Shaping a minibinder for a Pseudonocardia PE family protein

A lone tryptophan sits among the helices of the target, a PE family protein from Pseudonocardia. The binder is an 88-residue minibinder. Every structure and binding effect described here is predicted by computer, and none is measured in a laboratory.

Target sequence: MTAPNVGYARLLDHAQEGYVPVLTGRALAIDVERAREVVGRLEAVADEVGELHRQLSAVRIEPPANDDVSRNAAVQSARMVTAGRSYLSAWHQDIVTSIRALKQQIDDYVAADRGNAARA

Starting binder: SKKELPKELIEELEKAIESAKKFLKKMSKFVKAISESSNPSSNADLLKKLPQSEEVKEEFRKVIKILRIFQELLAKHEEDYDDDDEEE

In silico complex, binder last:
Amino acid sequence: MTAPNVGYARLLDHAQEGYVPVLTGRALAIDVERAREVVGRLEAVADEVGELHRQLSAVRIEPPANDDVSRNAAVQSARMVTAGRSYLSAWHQDIVTSIRALKQQIDDYVAADRGNAARA
Amino acid sequence: SKKELPKELIEELEKAIESAKKFLKKMSKFVKAISESSNPSSNADLLKKLPQSEEVKEEFRKVIKILRIFQELLAKHEEDYDDDDEEE
């Protein structure tokens, strides 16, 4: 274990190489409070993505003049806005889904840890 | 050390989130400019300055990949607690 000099890129390299979980057979220690903070930050990002989607959905584009060049420019701008909306919507759905799963897994981890400490 | 892997993953996730937030601020500025413009020619020029959609997709894809790795590690840990079909 060395200090990561490009930790984000290093993690993505593992994912890009088809990294399979290699941690089988060992329990992992999880900082629950730090994980909950990460969830809160992810929720804020999801809210911002949703807000940008709403703002982009309100954009209206009309040609500035009544000629073919102006109408074609308006059509192309609208296509780019629509593509951006679609991408933000897809990403919003992906991150919201991931947040829900992560919250459930953190809650399950906490419940299991309490049961262990209580020594049922 | 395996004990520190989840901490490093959480830290990398935090870094990815901050990068995504910086990018979203840039997107917000472009969206506001487009929303305030009444002229499609001006919007076309603004849209050329918008970060290319492939770069945006790649950044968001990286965040989702890291989230999936983290979720898989948490799910594995829960299985070990629930008793195990896996022995250490």

Each round mutates the incumbent, the best binder so far. Mutations always belong to the binder, and the residues they contact belong to the target. Because mutations arrive together, their individual effects can only be inferred.

The starting binder has no dependable docked position, so its contacts are unknown. Is it improved by S28Y in its first helix, F60Y in its third and E87H in its tail? It appears not; predicted binding worsens. The placement remains uncertain, leaving no contacts to explain why.

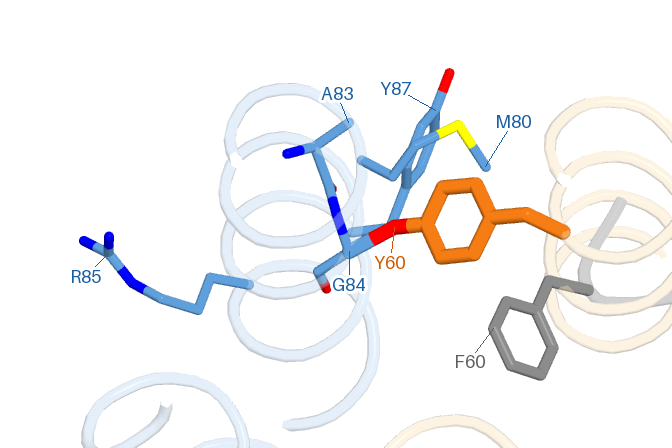
F60Y near target M80, G84 and Y87, with the old binder laid onto the new pose, the old side chain gray, the new orange and target residues blue. Only one of the repeated predictions is pictured each time, with dashes for its possible hydrogen bonds; the text counts only contacts that most of the models share.

Is binding better after L5S and L13F in the first helix and N39Q in a loop, again at positions without known contacts? No, it is predicted to be worse. The binder still finds no reliable position, and the cause is unclear.

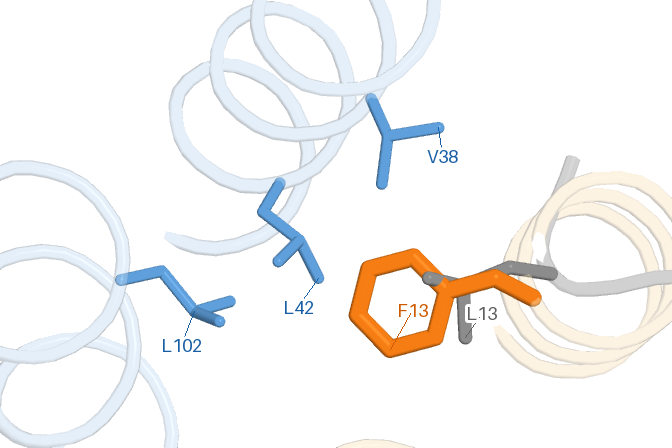
L13F with target V38, L42 and L102.

Do K3R near the N-terminus and Q71I and Y81A in the third helix confer improved recognition on this unplaced binder? Yes, predicted recognition improves greatly, and this becomes the incumbent. I71 rests against target S98, A101 and L102, while R3 grazes Y19 and A81 has no lasting partner. Replacing polar glutamine with isoleucine plausibly helps seat the helix on a largely nonpolar patch.

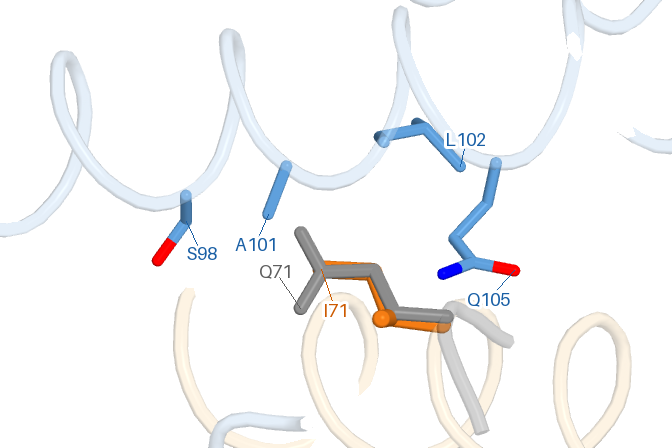
Q71I with target S98, A101, L102 and Q105.

In the binder's first helix, E11 forms a salt bridge with target R34, E18 is free and M27 meets target L52. Is this binder improved by E11D, E18D and M27A? It appears not; modelled binding worsens. Both contacts survive and D18 stays free, but the pose shifts. Alanine may cover L52 less well, and aspartate favors helices less than glutamate does.

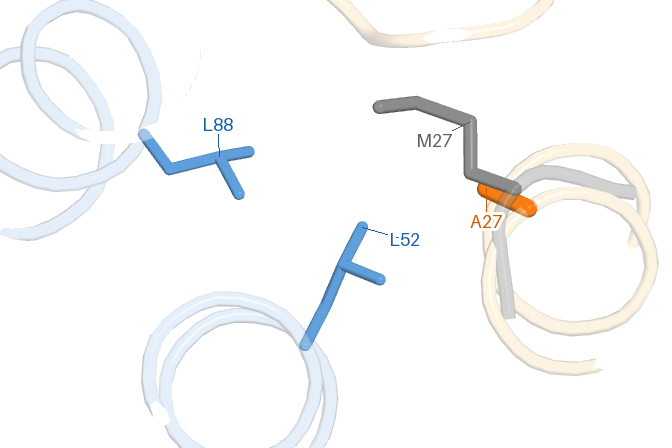
M27A with target L52 and L88.

Binder E11 still pairs with target R34, and H77 in the third helix lies against target Y109. Is binding better after E11Y and H77F, or not? It is predicted to be far worse. The binder no longer docks dependably. A lost charge and added ring bulk are both possible causes.

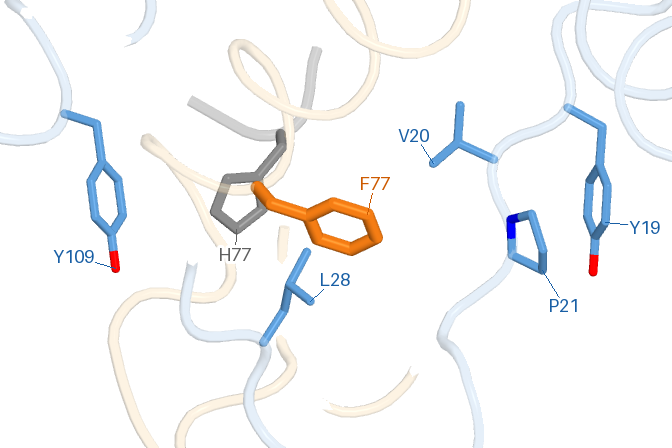
H77F with target Y19, L28 and Y109.

In the third helix, binder F60 nestles against target Y87 and the tryptophan, W91, with a backbone hydrogen bond to the latter. Binder F70 contacts target L102, and E72 has no partner. Do F60K, F70L and E72K improve recognition? No, computed recognition falls sharply. K60 keeps W91 and pairs with target D94 but loses Y87, L70 only brushes L102, and K72 stays free. The pose shifts, and binder I64 leaves W91. A salt bridge seems a poor exchange for aromatic packing.

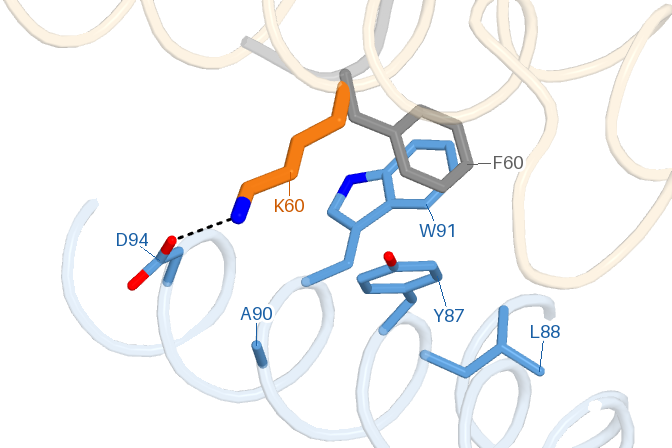
F60K with target Y87, W91 and D94.

Binder L5 skims target Y19 and V20, while L67, in the third helix, sits against target L42, S98 and L102. Is this binder improved by L5F and L67E? It appears not; predicted binding weakens. F5 makes only glancing contact. E67 hydrogen-bonds to S98 but loses L42, and the pose shifts. Placing a charge beside leucines probably costs more than that bond repays.

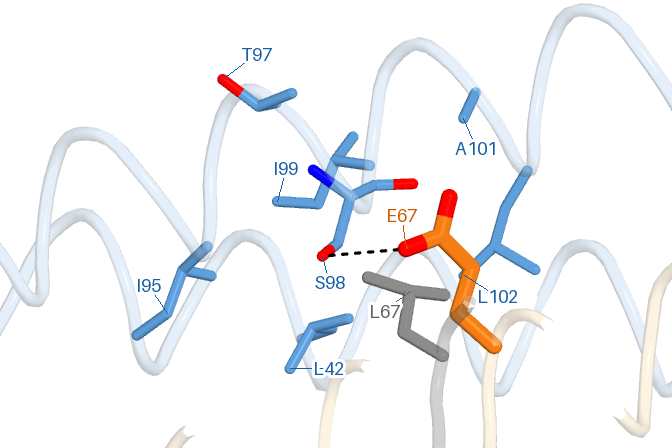
L67E with target L42, S98 and L102.

Binder I10 in the first helix touches target R34, and A81 in the third is unengaged. Is binding better after I10L and A81M? Better, yes, in the prediction, and both carry forward. L10 spreads across target R34, A35 and V38, while M81 lightly reaches A112, D113 and N116. Binder L5 gains target L11. The wider packing apparently outweighs the loss of binder E11's salt bridge.

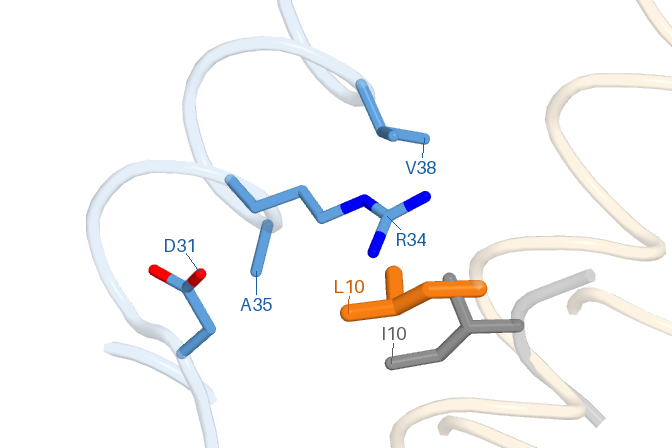
I10L with target R34, A35 and V38.

Along the third helix, binder V63 contacts target W91, L67 meets L42, S98 and L102, and L73 meets L28. Do V63G, L67I and L73V confer improved recognition? No, predicted recognition is much poorer. I67 keeps its partners, but G63 and V73 lose theirs, and binder F60 and I64 also lose contacts at target Y87 and W91. Glycine likely both uncovers the tryptophan and loosens the helix.

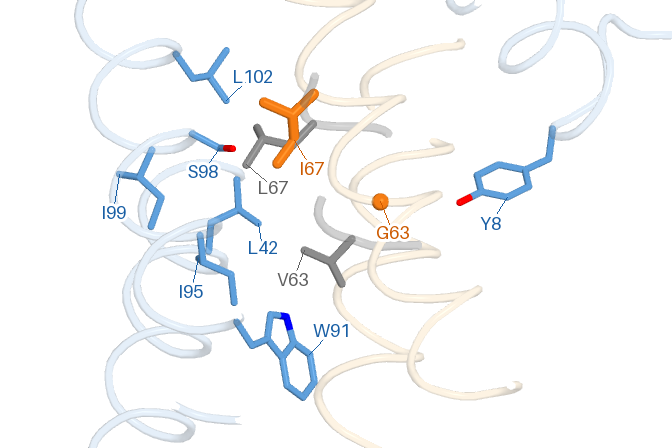
L67I and V63G with target L42, W91 and L102.

Binder L5 now leans on target L11, E11 just reaches R34, and F60 holds Y87 and W91. Is this binder improved by L5V, E11V and F60Q? It appears not; computed binding drops steeply. No reliable placement remains. Losing the ring at position 60 is a reasonable suspect, as with lysine, though the other mutations may contribute.

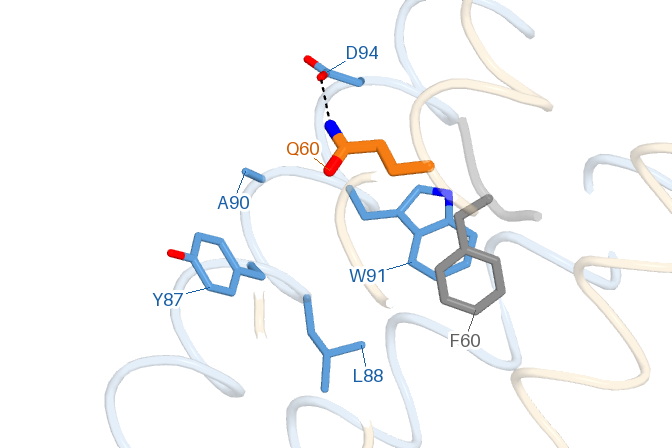
F60Q with target Y87, L88 and W91.

Binder K2, near the N-terminus, grazes target A27, and K76 in the third helix has no steady partner. Is binding better after K2F and K76I, or not? Not better; the prediction is about unchanged, so the incumbent stays. F2 settles against target L23 and L28, and I76 against V20. These peripheral contacts seem to add little.

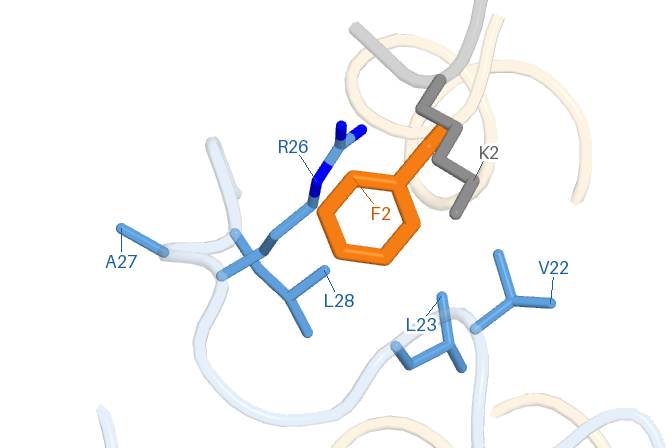
K2F with target L23, A27 and L28.

Binder S35, in the first helix, brushes target Q55 and V59, and I66, in the third, brushes Y8. Do S35K and I66Y improve recognition? No, modelled recognition worsens greatly. K35 stays marginal and Y66 has no lasting contact. The pose shifts, costing binder L5, P6 and L10 contacts. The larger side chains may disturb how the helices sit, but their own contacts do not explain the drop.

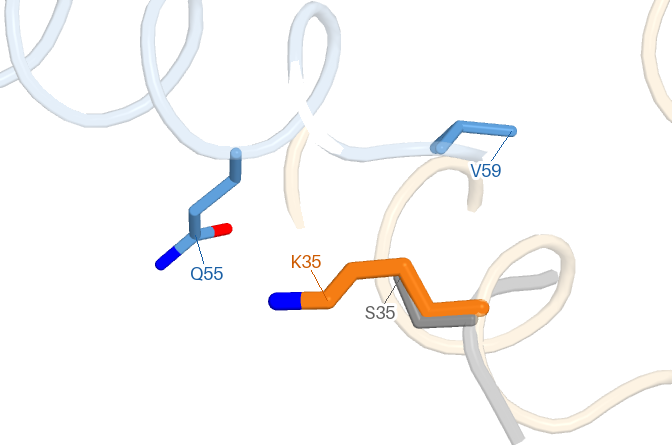
S35K with target Q55 and V59.

In the first helix, binder E8 is free, while E18 now forms a salt bridge with target R41. Is this binder improved by E8W and E18R? It appears not; predicted binding is far worse. W8 finds target L11 and H14, but R18 puts a positive charge beside R41, and binder L5 and P6 lose contacts. Repulsion replacing attraction is a likely cause.

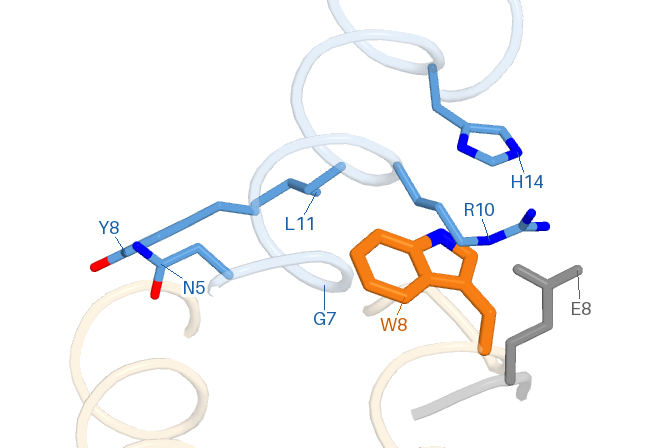
E8W with target L11 and H14.

Binder E14, in the first helix, pairs with target R34 and touches V38 and R41, while H77 lies against target L28 and Y109. Is binding better after E14D and H77M? Not better; it is computed to be about the same, and neither is kept. D14 pairs with R41 instead, and M77 meets target A29, I30 and Y109. Each seems to trade one workable arrangement for another.

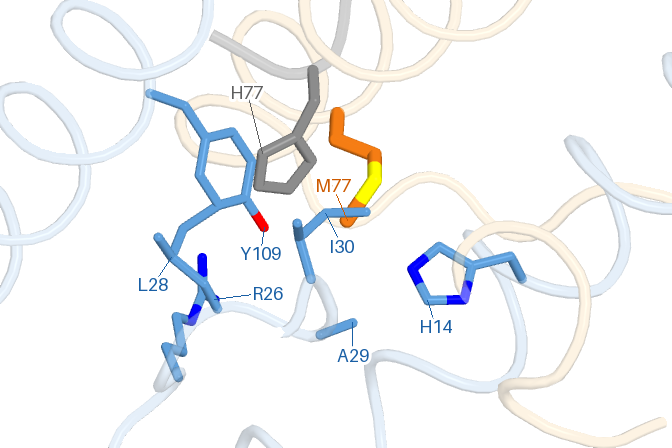
H77M with target A29, I30 and Y109.

Binder E8 in the first helix and P51 in the second lack steady partners, and E78 in the third touches target D108. Do E8R, P51L and E78I confer improved recognition? Yes, predicted recognition improves, making this the incumbent. R8 stays free, L51 meets target L56 and G84, and I78 covers D108 and Y109. Binder L47 and Q52 also gain contacts, though some nearby ones are lost. Leucine may steady the second helix and fill a gap, while isoleucine removes an acid from beside an acid.

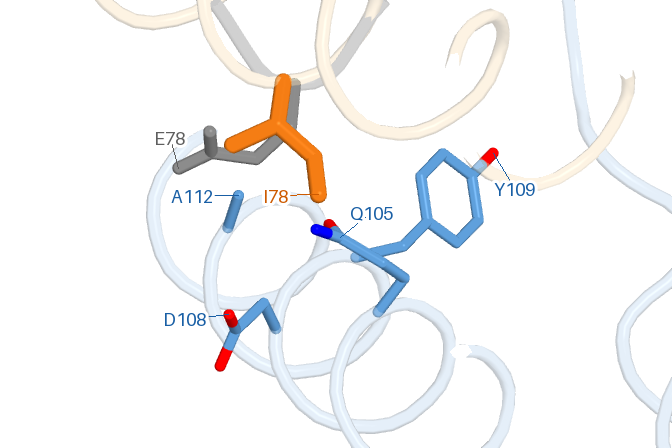
E78I with target D108 and Y109.

In the third helix, binder R68 skims target D94 and S98, and A75 skims Q105. Is this binder improved by R68Y and A75T? It appears not; modelled binding worsens. T75 hydrogen-bonds to Q105 and Y68 only grazes S98, while binder L67 loses target L102 and H77 loses its bond to target L28's backbone. The new bond probably cannot offset the poorer fit elsewhere.

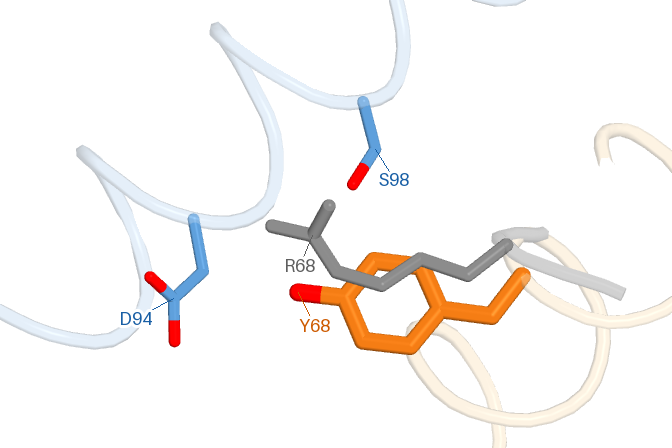
R68Y with target D94 and S98.

Binder S28 grazes target L52 and Q55, V31 rests on Q55, L56 and V59, and S41, in the second helix, is free. Is binding better after S28A, V31I and S41F, or not? It is predicted to be worse. A28 stays marginal, I31 exchanges V59 for L52, and F41 reaches target P64, V69, S70 and A73. Binder L47 loses target L56, so the added bulk may displace existing packing.

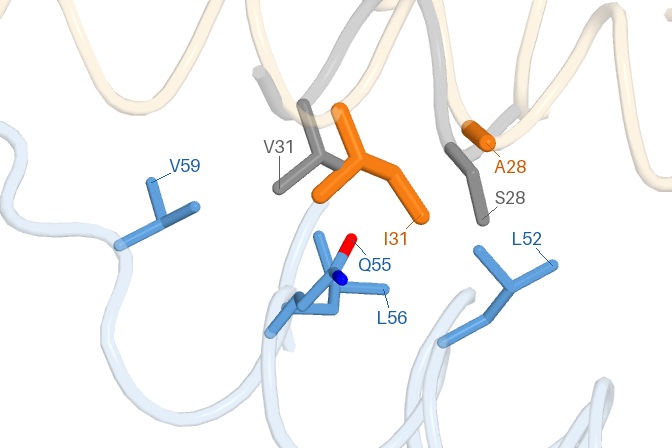
V31I and S28A with target L52, Q55, L56 and V59.

The best design overall carries K3R, E8R, I10L, P51L, Q71I, E78I and Y81M. It is predicted to bind far better than the start, with a confidently modelled interface.

Final binder: SKRELPKRLLEELEKAIESAKKFLKKMSKFVKAISESSNPSSNADLLKKLLQSEEVKEEFRKVIKILRIFIELLAKHIEDMDDDDEEE

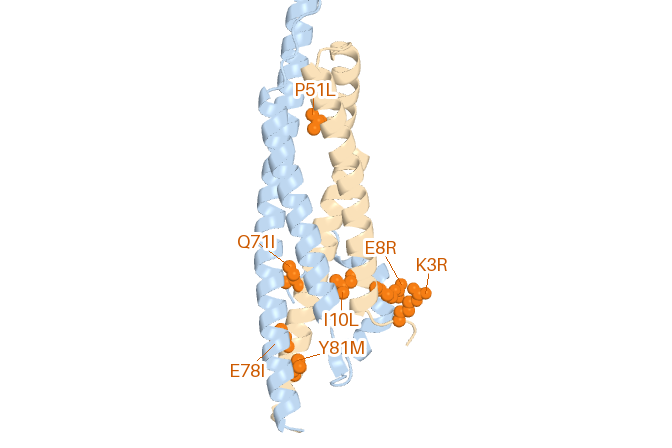
The final complex, with the target pale blue, the binder pale orange and side chains that differ from the start as orange spheres.

What does this target want? The predictions favor a long nonpolar face on the binder's third helix: phenylalanine at 60 and aliphatic V63 and I64 around target W91, then L67, F70 and I71 around target L102. I78 and M81 extend that face to target Y109, where binder position 77 appears to accept histidine or methionine.

On the other helices, they favor leucine at 10 against target A35 and V38, nonpolar M27 and V31 along target L52 to V59, and leucines at 47 and 51 against target L56. Acids at binder positions 14 and 18 suit target R34 and R41.

The predictions argue against charged or polar replacements at 60 and 67, glycine at 63 and a positive charge at 18, though each was tried alongside other mutations. Extra peripheral contacts or a new hydrogen bond seem to offer little when the existing packing suffers.